# Shaping a minibinder for SRP19

The binder covers a patch of aromatic loops and short helices, edged with positive charges, on the *Methanobrevibacter* signal recognition particle 19 kDa protein (SRP19). All structures and binding outcomes here are computed, not measured.

Target sequence: MITVWPQYLDKNLSLNEGRKVSKEIAVEEPKLQDIEKALKRLNLPYSTQKERSYPGKWYEKSGRILVESDKPKLELLKEISLKLQEIKQ

Starting 93-residue minibinder: HLTPGMRRLLNRAQRFADDFVRRVAAANPPAAKIRELAEAFIEDLSEQFEDDLQEIVELEGPGSLGAARLARRVFRANLRRLRRQVQRLIAAQ

In silico complex, binder last:
Amino acid sequence: MITVWPQYLDKNLSLNEGRKVSKEIAVEEPKLQDIEKALKRLNLPYSTQKERSYPGKWYEKSGRILVESDKPKLELLKEISLKLQEIKQ
Amino acid sequence: HLTPGMRRLLNRAQRFADDFVRRVAAANPPAAKIRELAEAFIEDLSEQFEDDLQEIVELEGPGSLGAARLARRVFRANLRRLRRQVQRLIAAQ
């Protein structure tokens, strides 16, 4: 299982604040629902934990998604983020 | 000695902990709320630290396992410090 936080994909966060993809492929304020849609489009199994908080944004309950994938984590995050950009166009 | 990646990870975890203490102090909630927030934060911080550490070990290879053990020791010491800071906030109520 690979943990995916919205903060990993957020264009408005610095790498020090938790972003894991480049700003060029990141998206504005990604929501769990959008990430779920992207995962469905990628045909990747997942489960959602809505009540969890990323430690860098502990005061927000953004939730997180656990993805079943054998891909390297960074490759998966890039794939999700690119799909998000496609969806949010 | 810690690898550069592990040092960066520990520094980020410390920044998150410092931000937590600062924001809780500013909000000044009741002691029971401080305890609740701190336990949730520490659980999430610890889980995230370990997840990120395992990612670093995978990238750097098995030669980094000794550094990873040291990183965990440093993180545990930093958690003890964080818990003391939280107790001071509670005592100030």

The binder's first two helices cover target Y54, P55 and W58, while its acidic side chains meet target K20, R52, R64 and K73. Each variant alters the best design so far, and its substitutions carry forward only where stated.

## 1. R12→M, E47→Q, D52→Q

Binder R12 sits near like-charged target K20. Binder E47 forms salt bridges with target R52 and R64, and binder D52 with target K20. What is the net effect of these substitutions?

Prediction: A large loss in binding. No reliable pose emerges; neutralizing both acids probably outweighs any relief from repulsion.

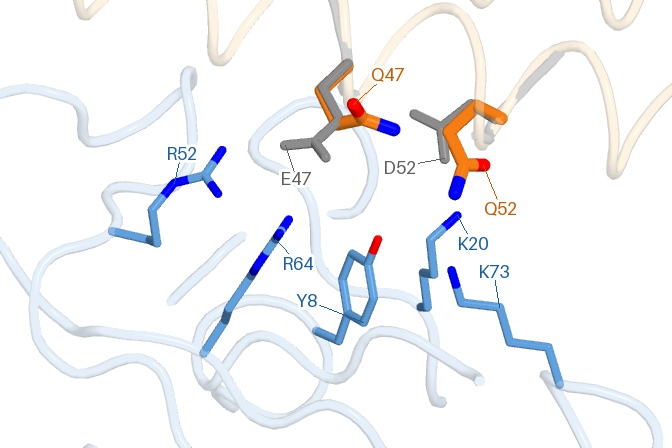
D52→Q and E47→Q overlaid on the earlier pose, old side chains gray and new orange, with target K20, R52 and R64 in blue. The close-ups each come from a single predicted structure, whose polar contacts are dashed; the text counts only contacts that most of the models share.

## 2. R12→M, E43→T

Binder R12 still neighbors target K20, and binder E43 has no steady partner. Would this pair be a step backward?

Prediction: No, a step forward, and both carry on. M12 brushes target N16, G18 and Y54, while binder T43 grazes target R52. Removing the repulsion may explain the gain.

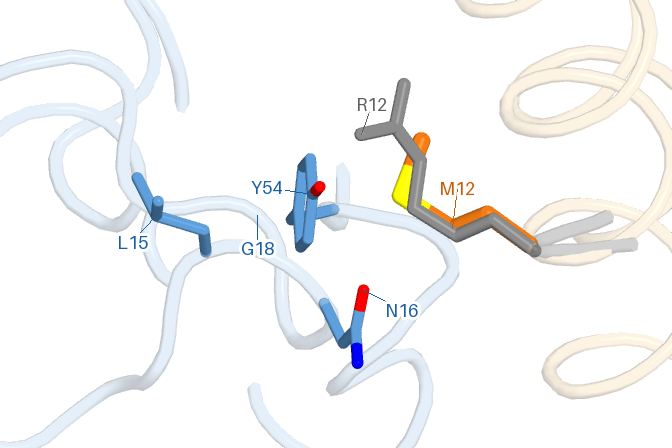
R12→M beside target N16, G18 and Y54.

## 3. D19→F, D51→Y

Binder D19 grazes target W58 and Y59; binder D51 hydrogen-bonds to target T3. Should these aromatics be avoided?

Prediction: Yes, binding drops sharply. The rings pack against target Y59 and T3, respectively, but binder D52 loses its bridge to target K20, possibly outweighing the added packing.

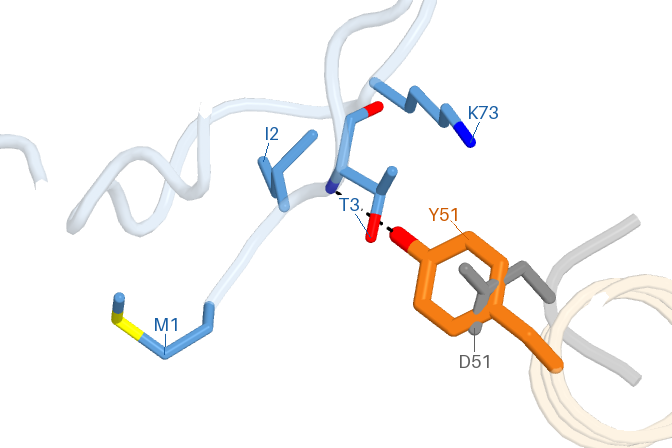
D51→Y beside target T3 and K73.

## 4. M12→T, T43→Y

Binder M12 lightly touches target N16, G18 and Y54, and binder T43 skims target R52. What is the net effect here?

Prediction: A net loss in binding. Y43 rests against target R52, but binder T12 has no steady contact, suggesting that methionine's reach matters.

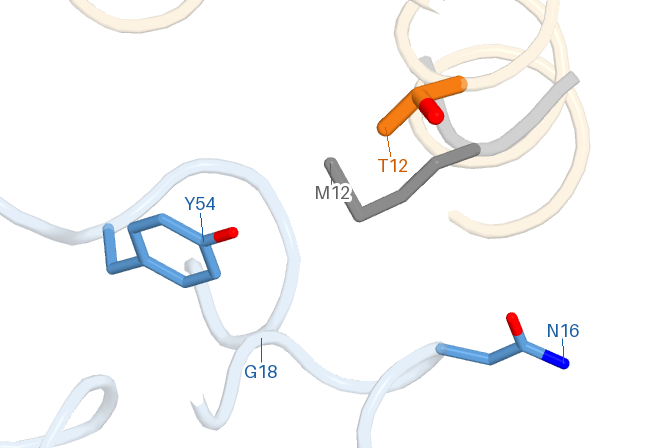
M12→T near target N16, G18 and Y54.

## 5. D19→V, R23→W

Binder R23 lies against target W58 and Y59, which binder D19 only brushes. Would this variant be a step backward?

Prediction: Yes, binding worsens. Neither replacement reaches target Y59, and binder V24 loses its packing against target W58, perhaps displaced by the bulky tryptophan.

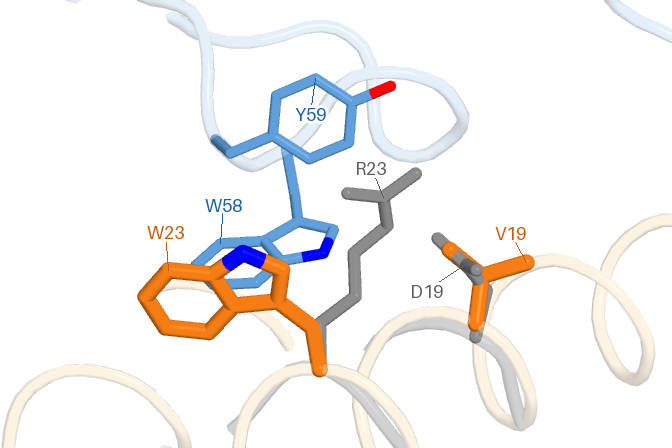
R23→W and D19→V beside target W58 and Y59.

## 6. F41→T, L45→A, E47→P

On helix 2, binder F41 covers target P55 and W58, binder L45 meets target P55, and binder E47 bridges target R52 and R64. Should this combination be avoided?

Prediction: Yes, binding drops steeply. No convincing complex forms. Smaller side chains probably strip away hydrophobic packing, and proline may distort the helix.

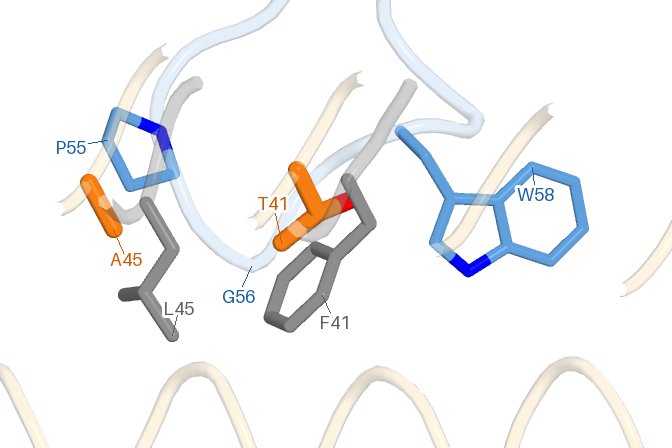
F41→T and L45→A with target P55 and W58.

## 7. F16→L, F41→N, E47→D

Binder F16 and F41 together cover target Y54, P55, G56 and W58; binder E47 pairs with the target arginines. What happens to binding overall?

Prediction: A large net loss, with no dependable pose. Losing both rings is a plausible cause, though the shorter acid may contribute.

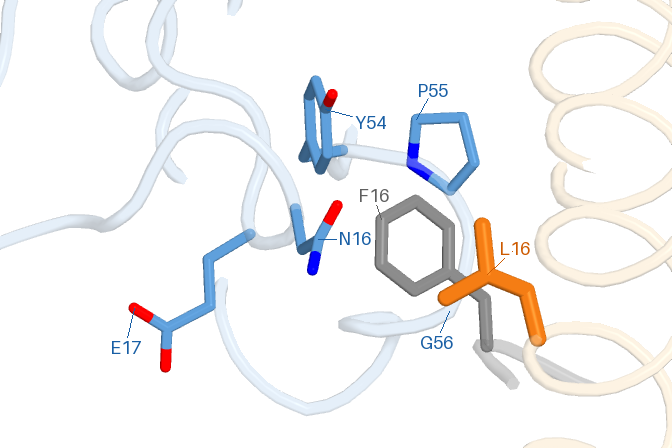
F16→L with target Y54, P55 and G56.

## 8. N28→G, D51→L

Binder loop residue N28 has no steady partner; binder D51 hydrogen-bonds to target T3. Would replacing them set the binder back?

Prediction: No, it moves forward, and both substitutions stay. L51 packs against target T3, and helix 1 gains packing against target N16 and E17. These contacts may help, although binder G28, still unengaged, could act indirectly.

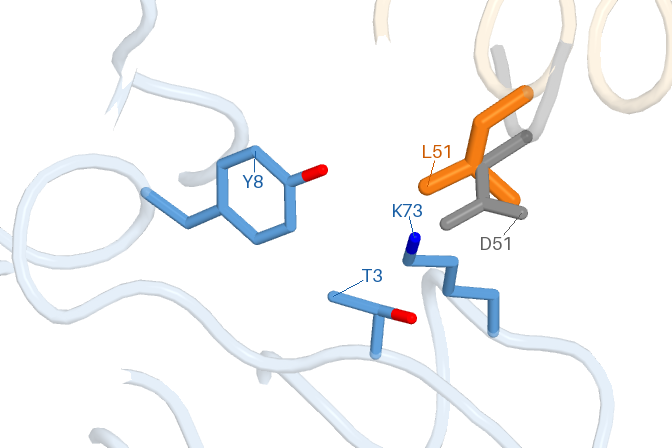
D51→L beside target T3, Y8 and K73.

## 9. N11→Q, I42→V

Neither binder residue steadily touches the target. Should these substitutions be avoided?

Prediction: Not necessarily; they are about neutral. Both are conservative and stay off the interface, which likely explains the result.

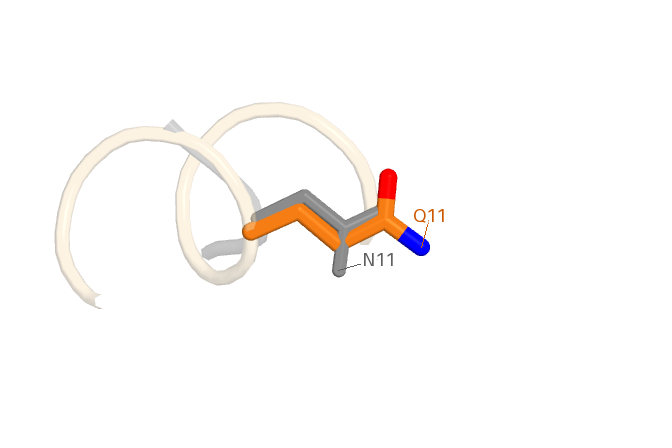
N11→Q, with no target residue close enough to draw.

## 10. I42→V, D52→E

Binder I42 lies outside the interface, while binder D52 pairs with target K20. What is the net effect on binding?

Prediction: Essentially none. E52 keeps the bridge, apparently sufficient even though binder E55 loses its own to the same lysine.

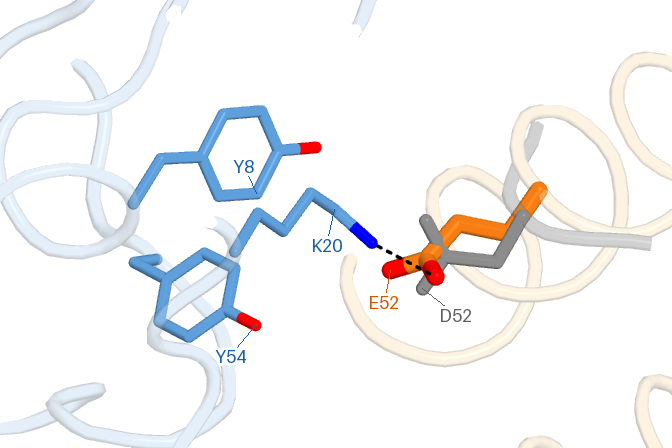
D52→E beside target Y8, K20 and Y54.

## 11. R15→Q, F16→K, Q48→V

Binder R15 touches target N16. Binder F16 and Q48 both cover target Y54 and P55, the glutamine also hydrogen-bonding to target W5 and Y8. Would this be a step backward?

Prediction: Yes, binding worsens greatly, leaving no credible pose. Placing lysine's charge against a hydrophobic patch is one likely cost.

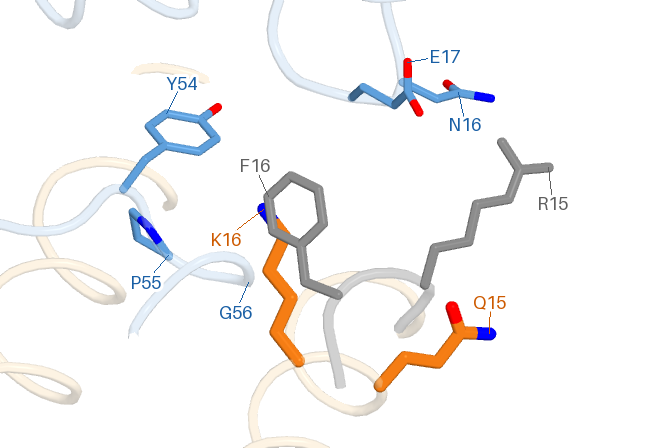
F16→K and R15→Q with target N16, Y54 and P55.

## 12. Q48→W, L51→D, D52→E

Binder Q48 contacts target W5, Y8, Y54 and P55; binder L51 and D52 meet target T3 and K20, respectively. Should this trio be avoided?

Prediction: No, it boosts binding, and all three carry forward. W48 packs against target Y54 and P55, and binder D51 regains its hydrogen bond to target T3. Binder E52 keeps its bridge and hydrogen-bonds to target Y8. The broad ring and longer acid may complement each other.

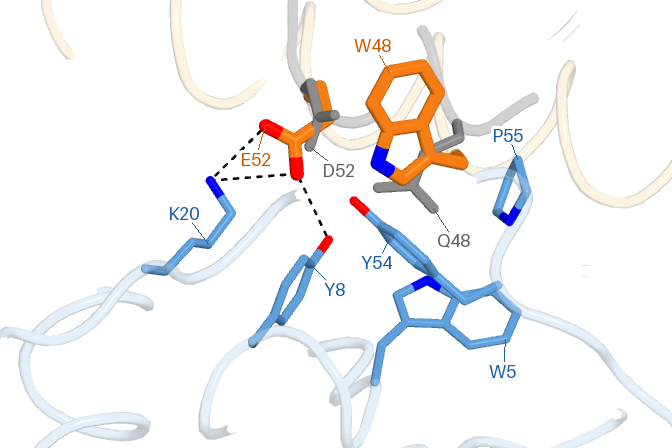
Q48→W and D52→E among target Y8, K20, Y54 and P55.

## 13. R23→E, E55→D

Binder R23 contacts target W58 and Y59; binder E55 bridges target K20. What is the net effect?

Prediction: No appreciable change in binding. E23 hydrogen-bonds to target W58, and binder D55 switches to target K73, so new partners seem to offset lost ones.

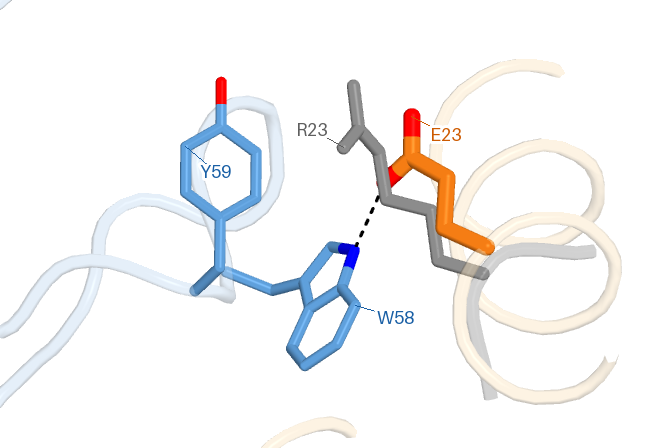
R23→E beside target W58 and Y59.

## 14. V24→L, D44→Q

Binder V24 rests on target W58. Binder D44 bridges target R52 and hydrogen-bonds to the backbone of target S53. Would these changes be a step backward?

Prediction: Yes, binding worsens. L24 only skims target W58, while binder Q44 trades its polar contacts for packing against target W5 and P55, probably a poor exchange.

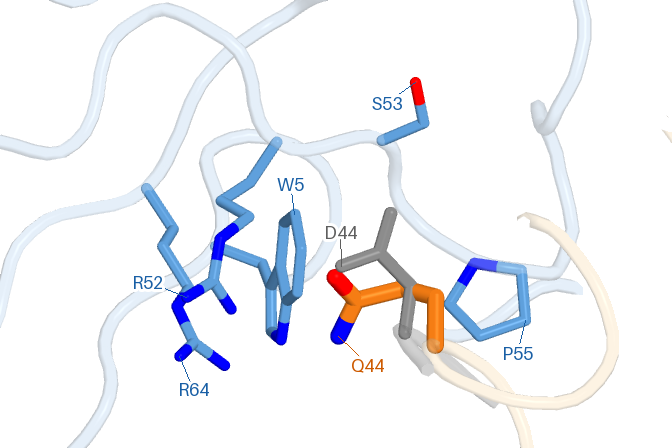
D44→Q among target W5, R52, S53 and P55.

## 15. R15→A, D44→N, A77→P

Binder R15 hydrogen-bonds to target N16's backbone, binder D44 holds target R52 and S53, and binder A77 lies off the interface. Should this variant be avoided?

Prediction: Yes, binding drops. A15 loses contact, and N44 keeps the backbone bond without the salt bridge. Either loss could matter, as could proline straining helix 3.

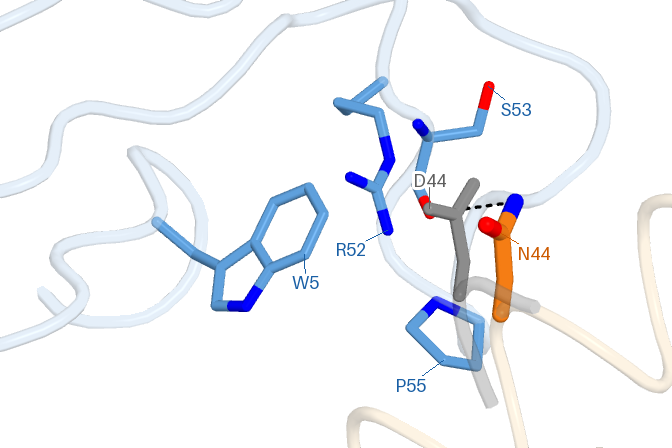
D44→N beside target R52 and S53.

## 16. V24→M, E52→P

Binder V24 touches target W58; binder E52 engages target Y8 and K20. Where does binding end up?

Prediction: At a large net loss. M24 preserves the packing, but P52 loses both partners and probably disrupts helix 2.

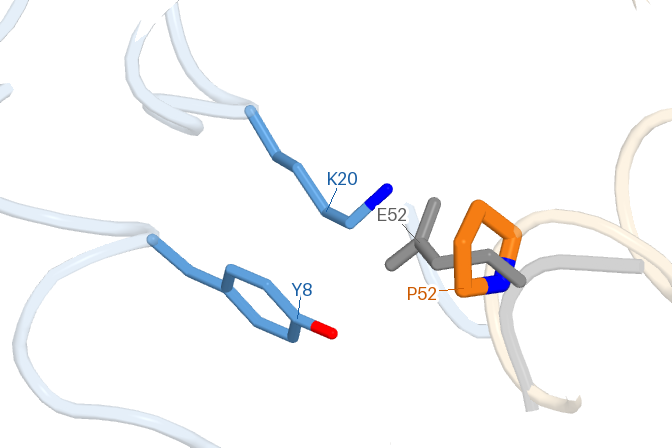
E52→P near target Y8 and K20.

## 17. M12→V, R15→Q, L45→V

These binder residues contact target E17, N16 and P55, respectively. Would shortening them be a step backward?

Prediction: Yes, binding worsens. V45 retains its partner, but V12 and Q15 lose theirs, suggesting that helix 1 needs longer side chains here.

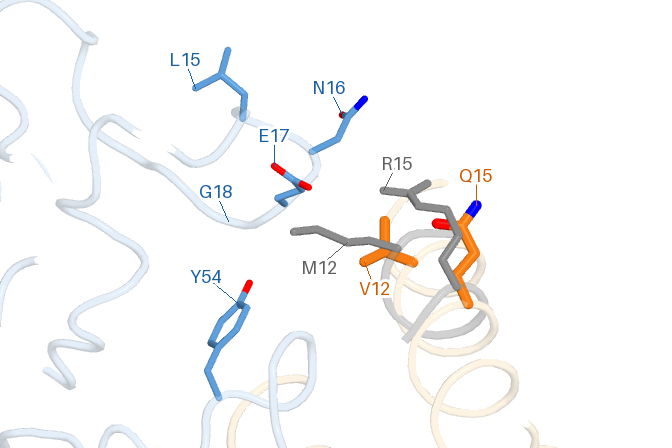
M12→V and R15→Q near target N16 and E17.

## What the target asks of a binder

Variant 12 is the best overall, predicted to bind far better than the start. It carries R12→M, N28→G, E43→T, Q48→W and D52→E.

Final sequence: HLTPGMRRLLNMAQRFADDFVRRVAAAGPPAAKIRELAEAFITDLSEWFEDELQEIVELEGPGSLGAARLARRVFRANLRRLRRQVQRLIAAQ

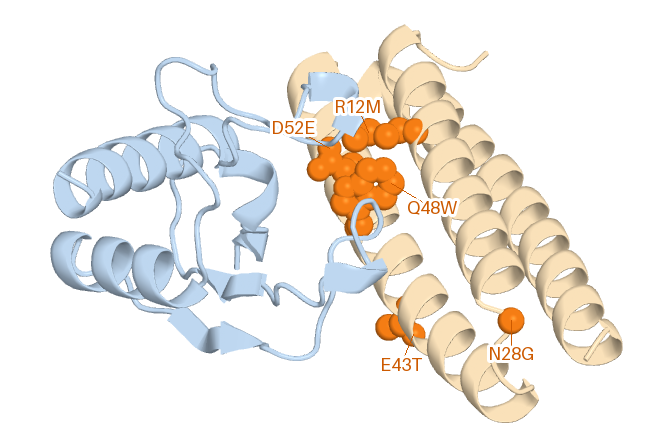
The final complex, target pale blue and binder pale orange, with side chains that differ from the start as orange spheres.

The predictions favor a hydrophobic center over target Y54, P55 and W58: aromatic binder F16, F20, F41 and W48, supported by aliphatic V24 and L45. Around it, they favor acids at binder positions 44 and 47 for the target arginines, and at 52 and 55 for the target lysines. Long side chains suit binder positions 12 and 15, uncharged at 12, while 23 tolerates arginine or glutamate and 51 appears to accept aspartate or leucine.

They disfavor shrinking or charging the central aromatics, neutralizing the bridging acids, adding bulky rings at the rim, and putting proline in helices. Because every variant combines substitutions, each single-position preference remains an inference.